The starting design is a nanobody set against ThiS, a thiamine biosynthesis protein from Gammaproteobacteria.

Target: MATVAQIYINGESQQLESNVTLAHLLNELGLAGKRLAVELNQEIVPRSTYAEVVLEADDRIEIVQAIGGG

Starting nanobody: QVQLVETGGGLVQAGGSLRLSCAASGNIDNPNRWGWYRQAPGKQRELVAAITNTGRTIYADSVQGRFTISRDNAKNAVYLQMNSLTPEDTAVYFCNATYYVLEGILKSYKYWGQGTQVTVSS

The two are predicted to dock like this:
Amino acid sequence: MATVAQIYINGESQQLESNVTLAHLLNELGLAGKRLAVELNQEIVPRSTYAEVVLEADDRIEIVQAIGGG
Amino acid sequence: QVQLVETGGGLVQAGGSLRLSCAASGNIDNPNRWGWYRQAPGKQRELVAAITNTGRTIYADSVQGRFTISRDNAKNAVYLQMNSLTPEDTAVYFCNATYYVLEGILKSYKYWGQGTQVTVSS
Repeated sequence: MATVAQIYINGESQQLESNVTLAHLLNELGLAGKRLAVELNQEIVPRSTYAEVVLEADDRIEIVQAIGGG
Repeated sequence: QVQLVETGGGLVQAGGSLRLSCAASGNIDNPNRWGWYRQAPGKQRELVAAITNTGRTIYADSVQGRFTISRDNAKNAVYLQMNSLTPEDTAVYFCNATYYVLEGILKSYKYWGQGTQVTVSS
């Protein structure tokens, strides 16, 4: 079992512990509670599933701010 | 700009201990992630340990159980306690701080110290 996995966040690599969820990652990025659009490997991730998505090596995550909901 | 200052390197005999420190200067928030990396002659820089803003830690297999990373948010600093050192731990150790800012898209800002030499003699 790998203890460290490399992933990509908006094109930049980062090493993470194996079995980190997307929800946990977003919290550590300072993004908990923010309005976001998140793609994992070019597919939109619904916010309701963040805690169920386990990140794997070479995953590519794109994160953008959701605008207009003032 | 953020400046990172590493201290605590030096020469130590095998089996010994060292404590590395790194602090961010300036009027800036704590980073989202601190990291310690090392580079031995002829090798690529490798992750040694990291600690997140939630306190979660990550260690390279080669240092697990011997090294401990910790952070002090009041001092905007990170530490690496290195125990049971072996000559294979000889390297320049670099402190890294990563900040994430959401500005339409997520941007990362990564800062590196200049490195501190750790030499473990047999």

Residues are numbered sequentially along each chain, with no antibody scheme. The nanobody's CDR1 and CDR2 loops gather around the target's helical E28 and the strand from Q14 to E17. Its CDR3 loop pairs backbone to backbone with the target's I63 and Q65 and lays side chains against L29, L31 and L36. Every structure and binding outcome here comes from computation, not measurement. All swaps are in the nanobody, and each mutant is built on and compared with the current lead, initially the starting design.

## Mutant 1: Y59N

Is binding impaired by Y59N?

Prediction: No, it's preserved. This CDR2 tyrosine only grazes the target's V4, and asparagine does the same, so little seems to depend on the ring. The current lead stays.

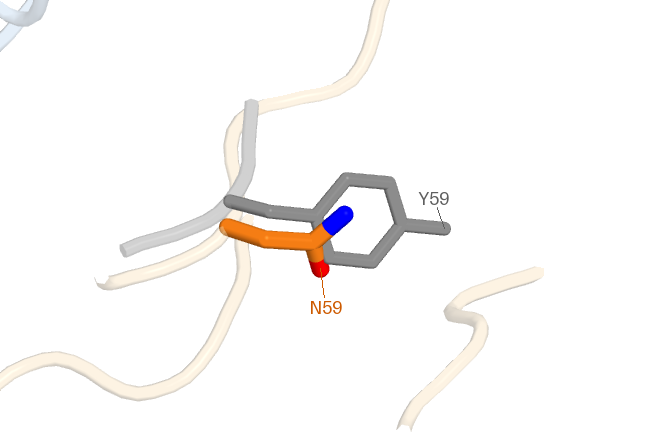
Y59N, with no target residue near enough to draw; close-ups show the old side chain in gray, the new in orange and target residues in blue. Throughout, dashed lines are the polar contacts of just the one model drawn; the description keeps to bonds found in a majority of the models.

## Mutant 2: I58E

May I ask whether I58E is bad news for binding?

Prediction: Yes, it's bad news. In CDR2, isoleucine rests against the target's L16, whereas glutamate hardly reaches Q15 and L16. The nanobody's T54 picks up the target's H24, but R33 and L47 lose Q15, and R56 loses its salt bridge to E17. A negative charge probably sits poorly beside a leucine and another glutamate. We keep I58.

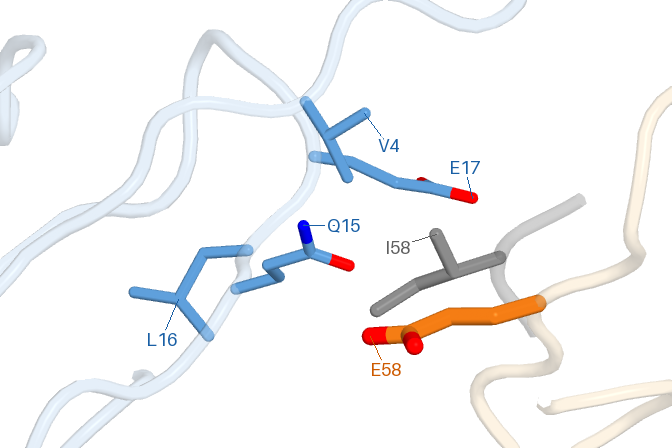
I58E with the target's V4, Q15, L16 and E17.

## Mutant 3: Y100L and G104N

Do Y100L and G104N together hurt binding?

Prediction: Yes, badly. In CDR3, Y100 hydrogen-bonds to the target's Q14 and leans on L29, while G104 bonds to Q65 through its backbone. The mutant yields no reliable bound structure. Leucine lacks the hydroxyl, and asparagine may crowd the backbone pairing, but we cannot divide the blame. Both are dropped.

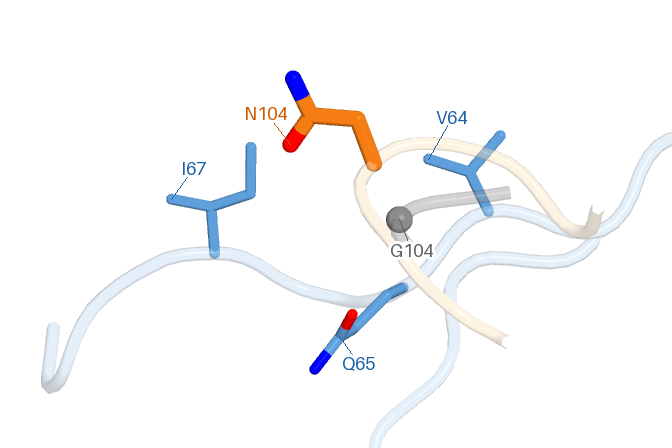
G104N with the target's V64, Q65 and I67.

## Mutant 4: Y100N and K110S

True or false: Y100N with K110S makes the nanobody a weaker binder.

Prediction: True, far weaker. The swaps remove the ring lying on the target's L29 and the CDR3 lysine that bonds to the backbone of S13. The shorter replacements may not span those gaps, but with no trustworthy placement and two changes at once, the cause stays open. Neither is kept.

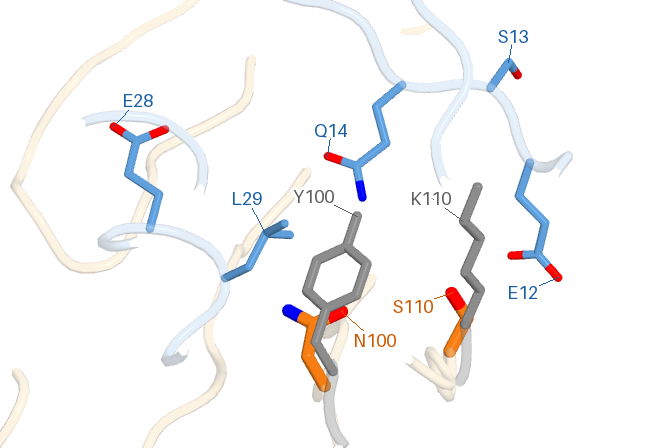
Y100N and K110S with the target's E12, S13, Q14, E28 and L29.

## Mutant 5: I58L

Is binding impaired by I58L?

Prediction: Not at all; it's enhanced. Isoleucine packs only against the target's L16, while leucine covers V4, Q15, L16 and E17. Equally greasy but branched farther out, it apparently fits this surface better. This becomes the current lead.

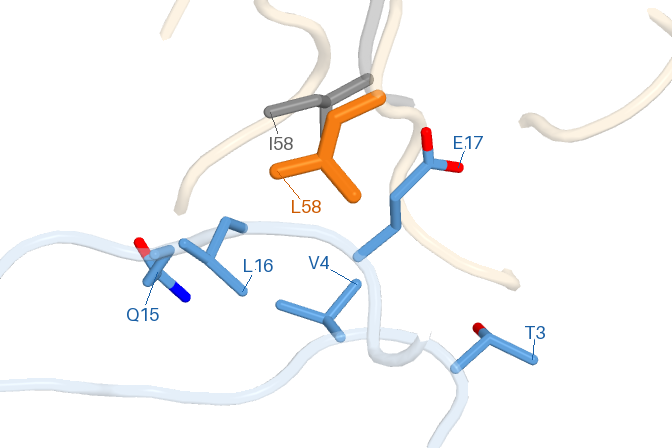
I58L with the target's T3, V4, Q15, L16 and E17.

## Mutant 6: I105T

Would you say I105T is bad news for binding?

Prediction: No, neither good nor bad. This CDR3 position gives up packing on the target's V64 for hydrogen bonds to N10 and the backbone of I63. The trade seems about even, and the current lead stays.

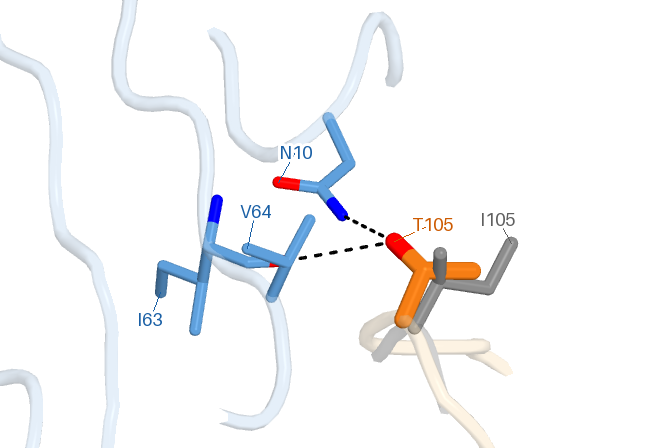
I105T with the target's N10, I63 and V64.

## Mutant 7: R33I and I105T

Does pairing R33I with I105T hurt binding?

Prediction: No, it helps. In CDR1, isoleucine keeps arginine's packing on the target's Q14 but loses its bond to the Q15 backbone. T105 here merely brushes N10, I63 and V64. The nanobody's N32 gains the target's L29 and Y100 gains I9, while L58 loses Q15, L106 loses L29 and S108 loses E12.

Since I105T alone is predicted to be neutral, R33I is the likelier contributor, perhaps by letting neighbours settle onto hydrophobic residues, though it is never tried alone. Both swaps enter the current lead.

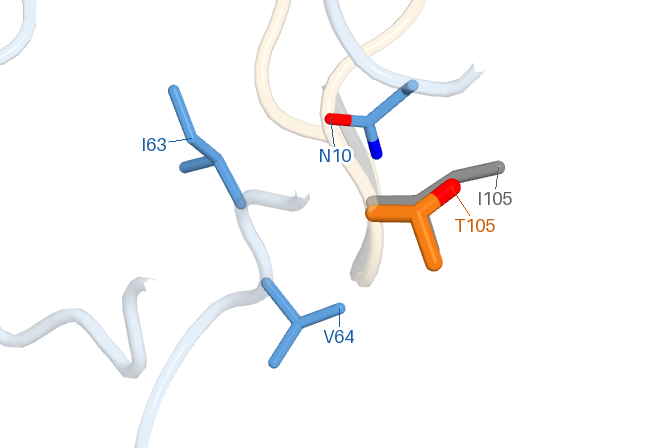
I105T with the target's N10, I63 and V64.

## Mutant 8: L58E

True or false: L58E weakens the nanobody's hold on the target.

Prediction: True, and greatly. Leucine lies across the target's V4, L16 and E17; with glutamate, no dependable complex emerges. As with I58E, lost hydrophobic packing and repulsion from E17 are plausible causes. We keep L58.

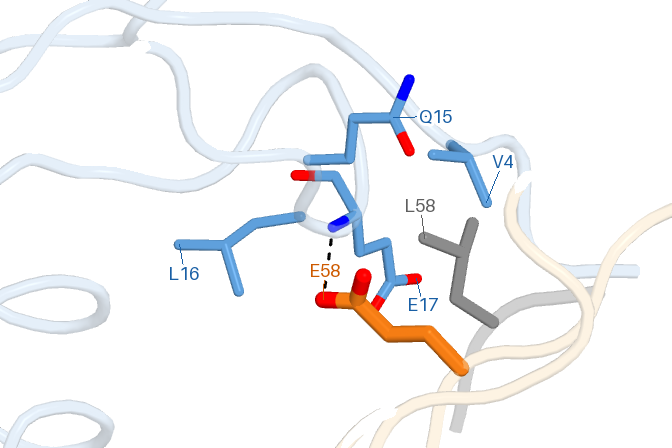
L58E with the target's V4, Q15, L16 and E17.

## Mutant 9: Y100W

Is binding impaired by Y100W?

Prediction: Yes, impaired. Tryptophan still packs against the target's I9 and L29 but loses tyrosine's hydrogen bond to Q14. New bonds from the nanobody's N32 to the L29 backbone and from S108 to E12 apparently cannot compensate. The site seems to suit a ring tipped with a hydroxyl, so Y100 stays.

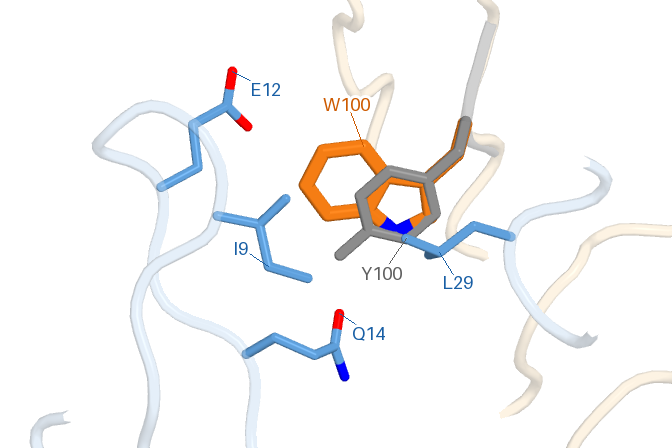
Y100W with the target's I9, E12, Q14 and L29.

## Mutant 10: N53H

If you don't mind my asking, is N53H bad news for binding?

Prediction: No, it makes little difference. Histidine repeats what asparagine does in CDR2, resting on the target's E28 and bonding to its backbone. The nanobody's N32 adds a bond to the L29 backbone, with no clear benefit. The current lead is unchanged.

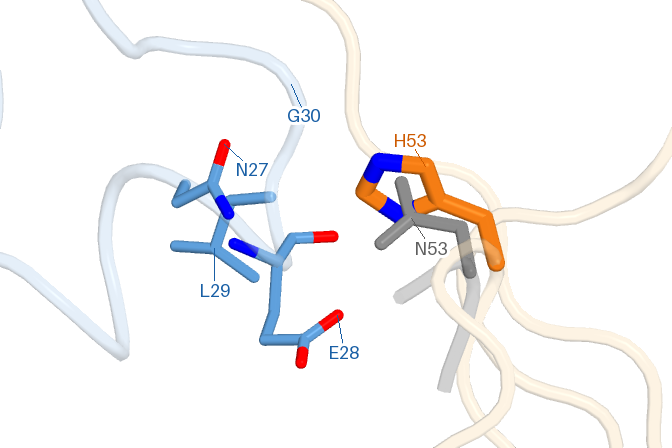
N53H with the target's N27, E28, L29 and G30.

## Mutant 11: L106Y

Does L106Y hurt binding?

Prediction: Yes, severely. In CDR3, L106 nestles against the target's L31 and I63 while its backbone bonds to N10 and I63. Tyrosine leaves no credible binding arrangement, probably because its ring is too bulky for that spot. We keep the leucine.

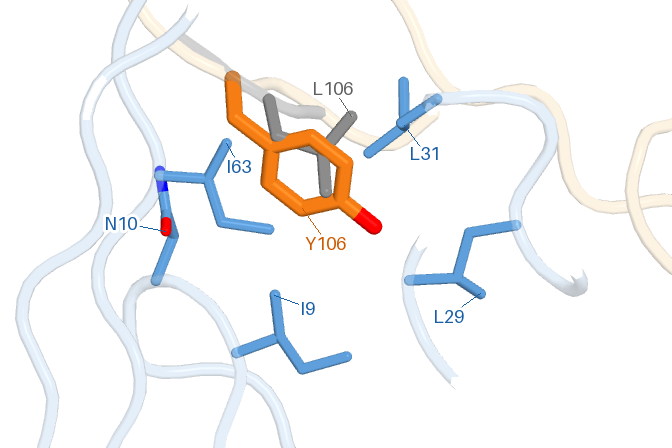
L106Y with the target's I9, N10, L29, L31 and I63.

## Mutant 12: L58V

True or false: L58V makes the nanobody a weaker binder.

Prediction: False, it becomes stronger. Valine retains leucine's contacts with the target's V4, L16 and E17 and adds T3. A more compact hydrophobic side chain may let the surfaces draw closer. This is the new current lead.

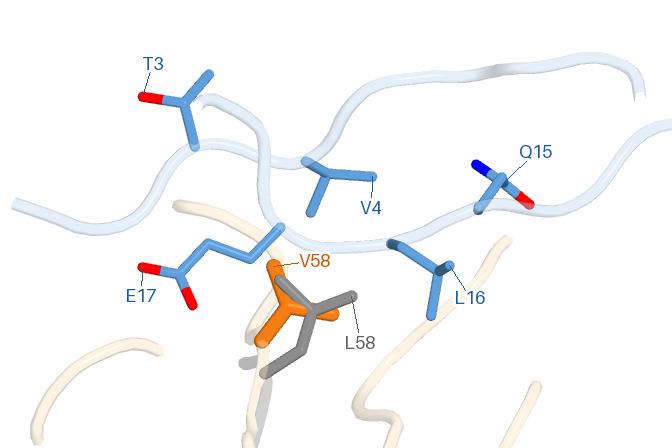
L58V with the target's T3, V4, Q15, L16 and E17.

## Mutant 13: N53I

Is binding impaired by N53I?

Prediction: No, it's enhanced. Yet isoleucine gives up asparagine's bond to the backbone of the target's E28 and scarcely meets that residue. The contacts do not explain the gain, though they suggest the bond is dispensable. N53I joins the current lead.

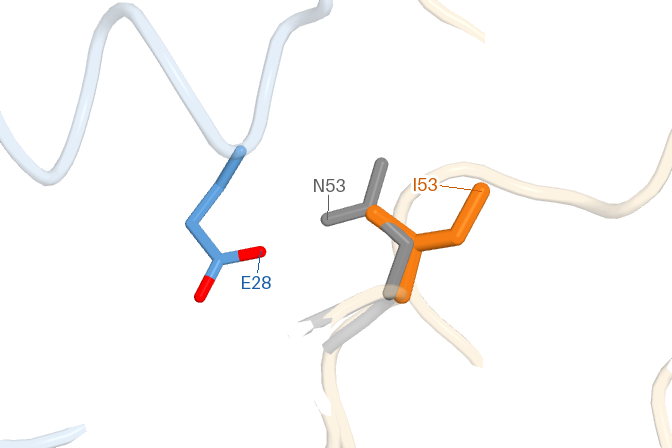
N53I with the target's E28.

## Mutant 14: T52W

Might T52W be bad news for binding?

Prediction: Yes, very bad news. In CDR2, threonine both touches and hydrogen-bonds to the target's E28; tryptophan packs against L25 and E28 without the bond. The nanobody's R56 gains a salt bridge to E28 and S108 a bond to E12, but I33 loses Q14, L47 loses V4, and T54 loses its backbone bond to E28. The large ring seems to dislodge its neighbours, so T52 stays.

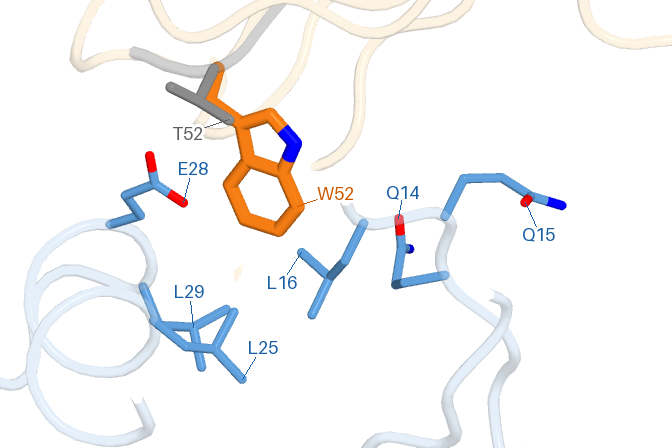
T52W with the target's Q14, Q15, L16, L25, E28 and L29.

## Mutant 15: L106F

Does L106F hurt binding?

Prediction: Yes, by a wide margin. Phenylalanine touches more of the target, adding I9 and N10 to L31 and I63. However, its backbone no longer bonds to N10 and I63, and the bonds that neighbouring T105 makes to them in the current lead vanish too. The ring probably pries the loop away, echoing L106Y. It is discarded.

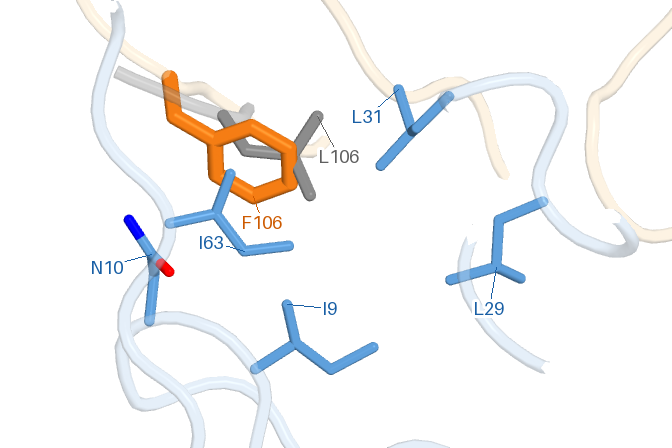
L106F with the target's I9, N10, L29, L31 and I63.

## Mutant 16: L102S

True or false: L102S weakens binding.

Prediction: True, it becomes weaker. This CDR3 leucine covers the target's L31, L36 and Q65, while serine offers only a hydrogen bond to Q65. The nanobody's T105 also loses its bonds to N10 and I63, and L106 its backbone pairing with I63. Leucine's packing likely steadies the loop, and we keep it.

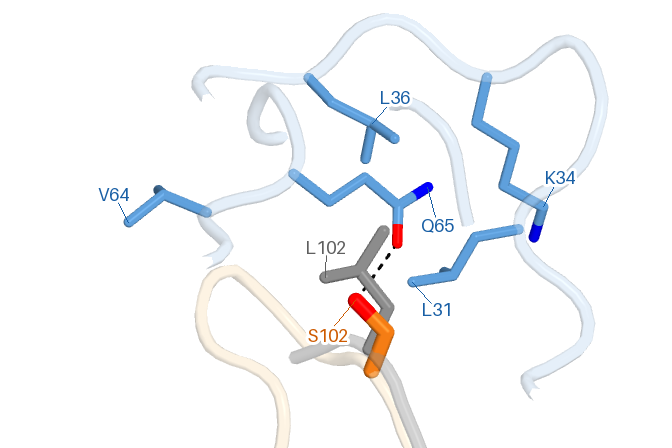
L102S with the target's L31, K34, L36, V64 and Q65.

## What the target wants

The best design is mutant 13, carrying R33I, N53I, I58V and I105T. It is predicted to bind far better than the start, with a confidently modelled interface.

Final nanobody: QVQLVETGGGLVQAGGSLRLSCAASGNIDNPNIWGWYRQAPGKQRELVAAITITGRTVYADSVQGRFTISRDNAKNAVYLQMNSLTPEDTAVYFCNATYYVLEGTLKSYKYWGQGTQVTVSS

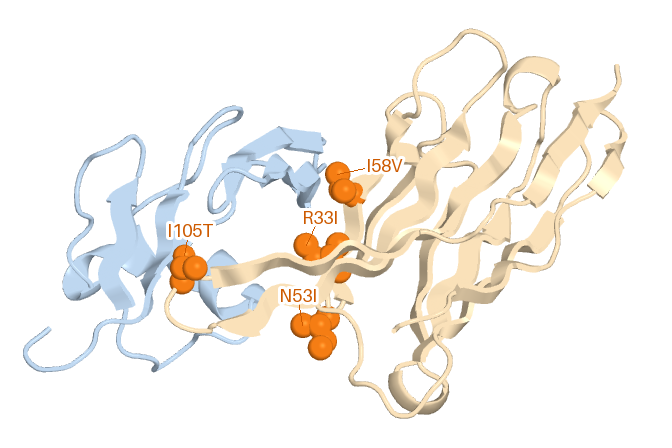
The final complex, with the target pale blue, the nanobody pale orange and the side chains changed from the start as orange spheres.

In CDR3, the predictions favor leucines at 102 and 106 over the target's L31, L36 and I63, and tyrosine at 100 to cover I9 and L29 while bonding to Q14. They favor preserving the backbone bonds from the nanobody's G104 and L106 to the target's Q65, I63 and N10. Position 105 accepts isoleucine or threonine.

Elsewhere, they favor a compact hydrophobic residue at 58, with valine the best tried, and a small hydrogen-bonding threonine at 52, which holds the target's E28 alongside the nanobody's T54. Isoleucine is favored at 53, for unclear reasons, and probably at 33.

The predictions argue against glutamate at 58, aromatic rings at 106, tryptophan at 52 or 100, and serine at 102. On this target, extra packing is not expected to pay when it costs the backbone bonds that hold CDR3 in place.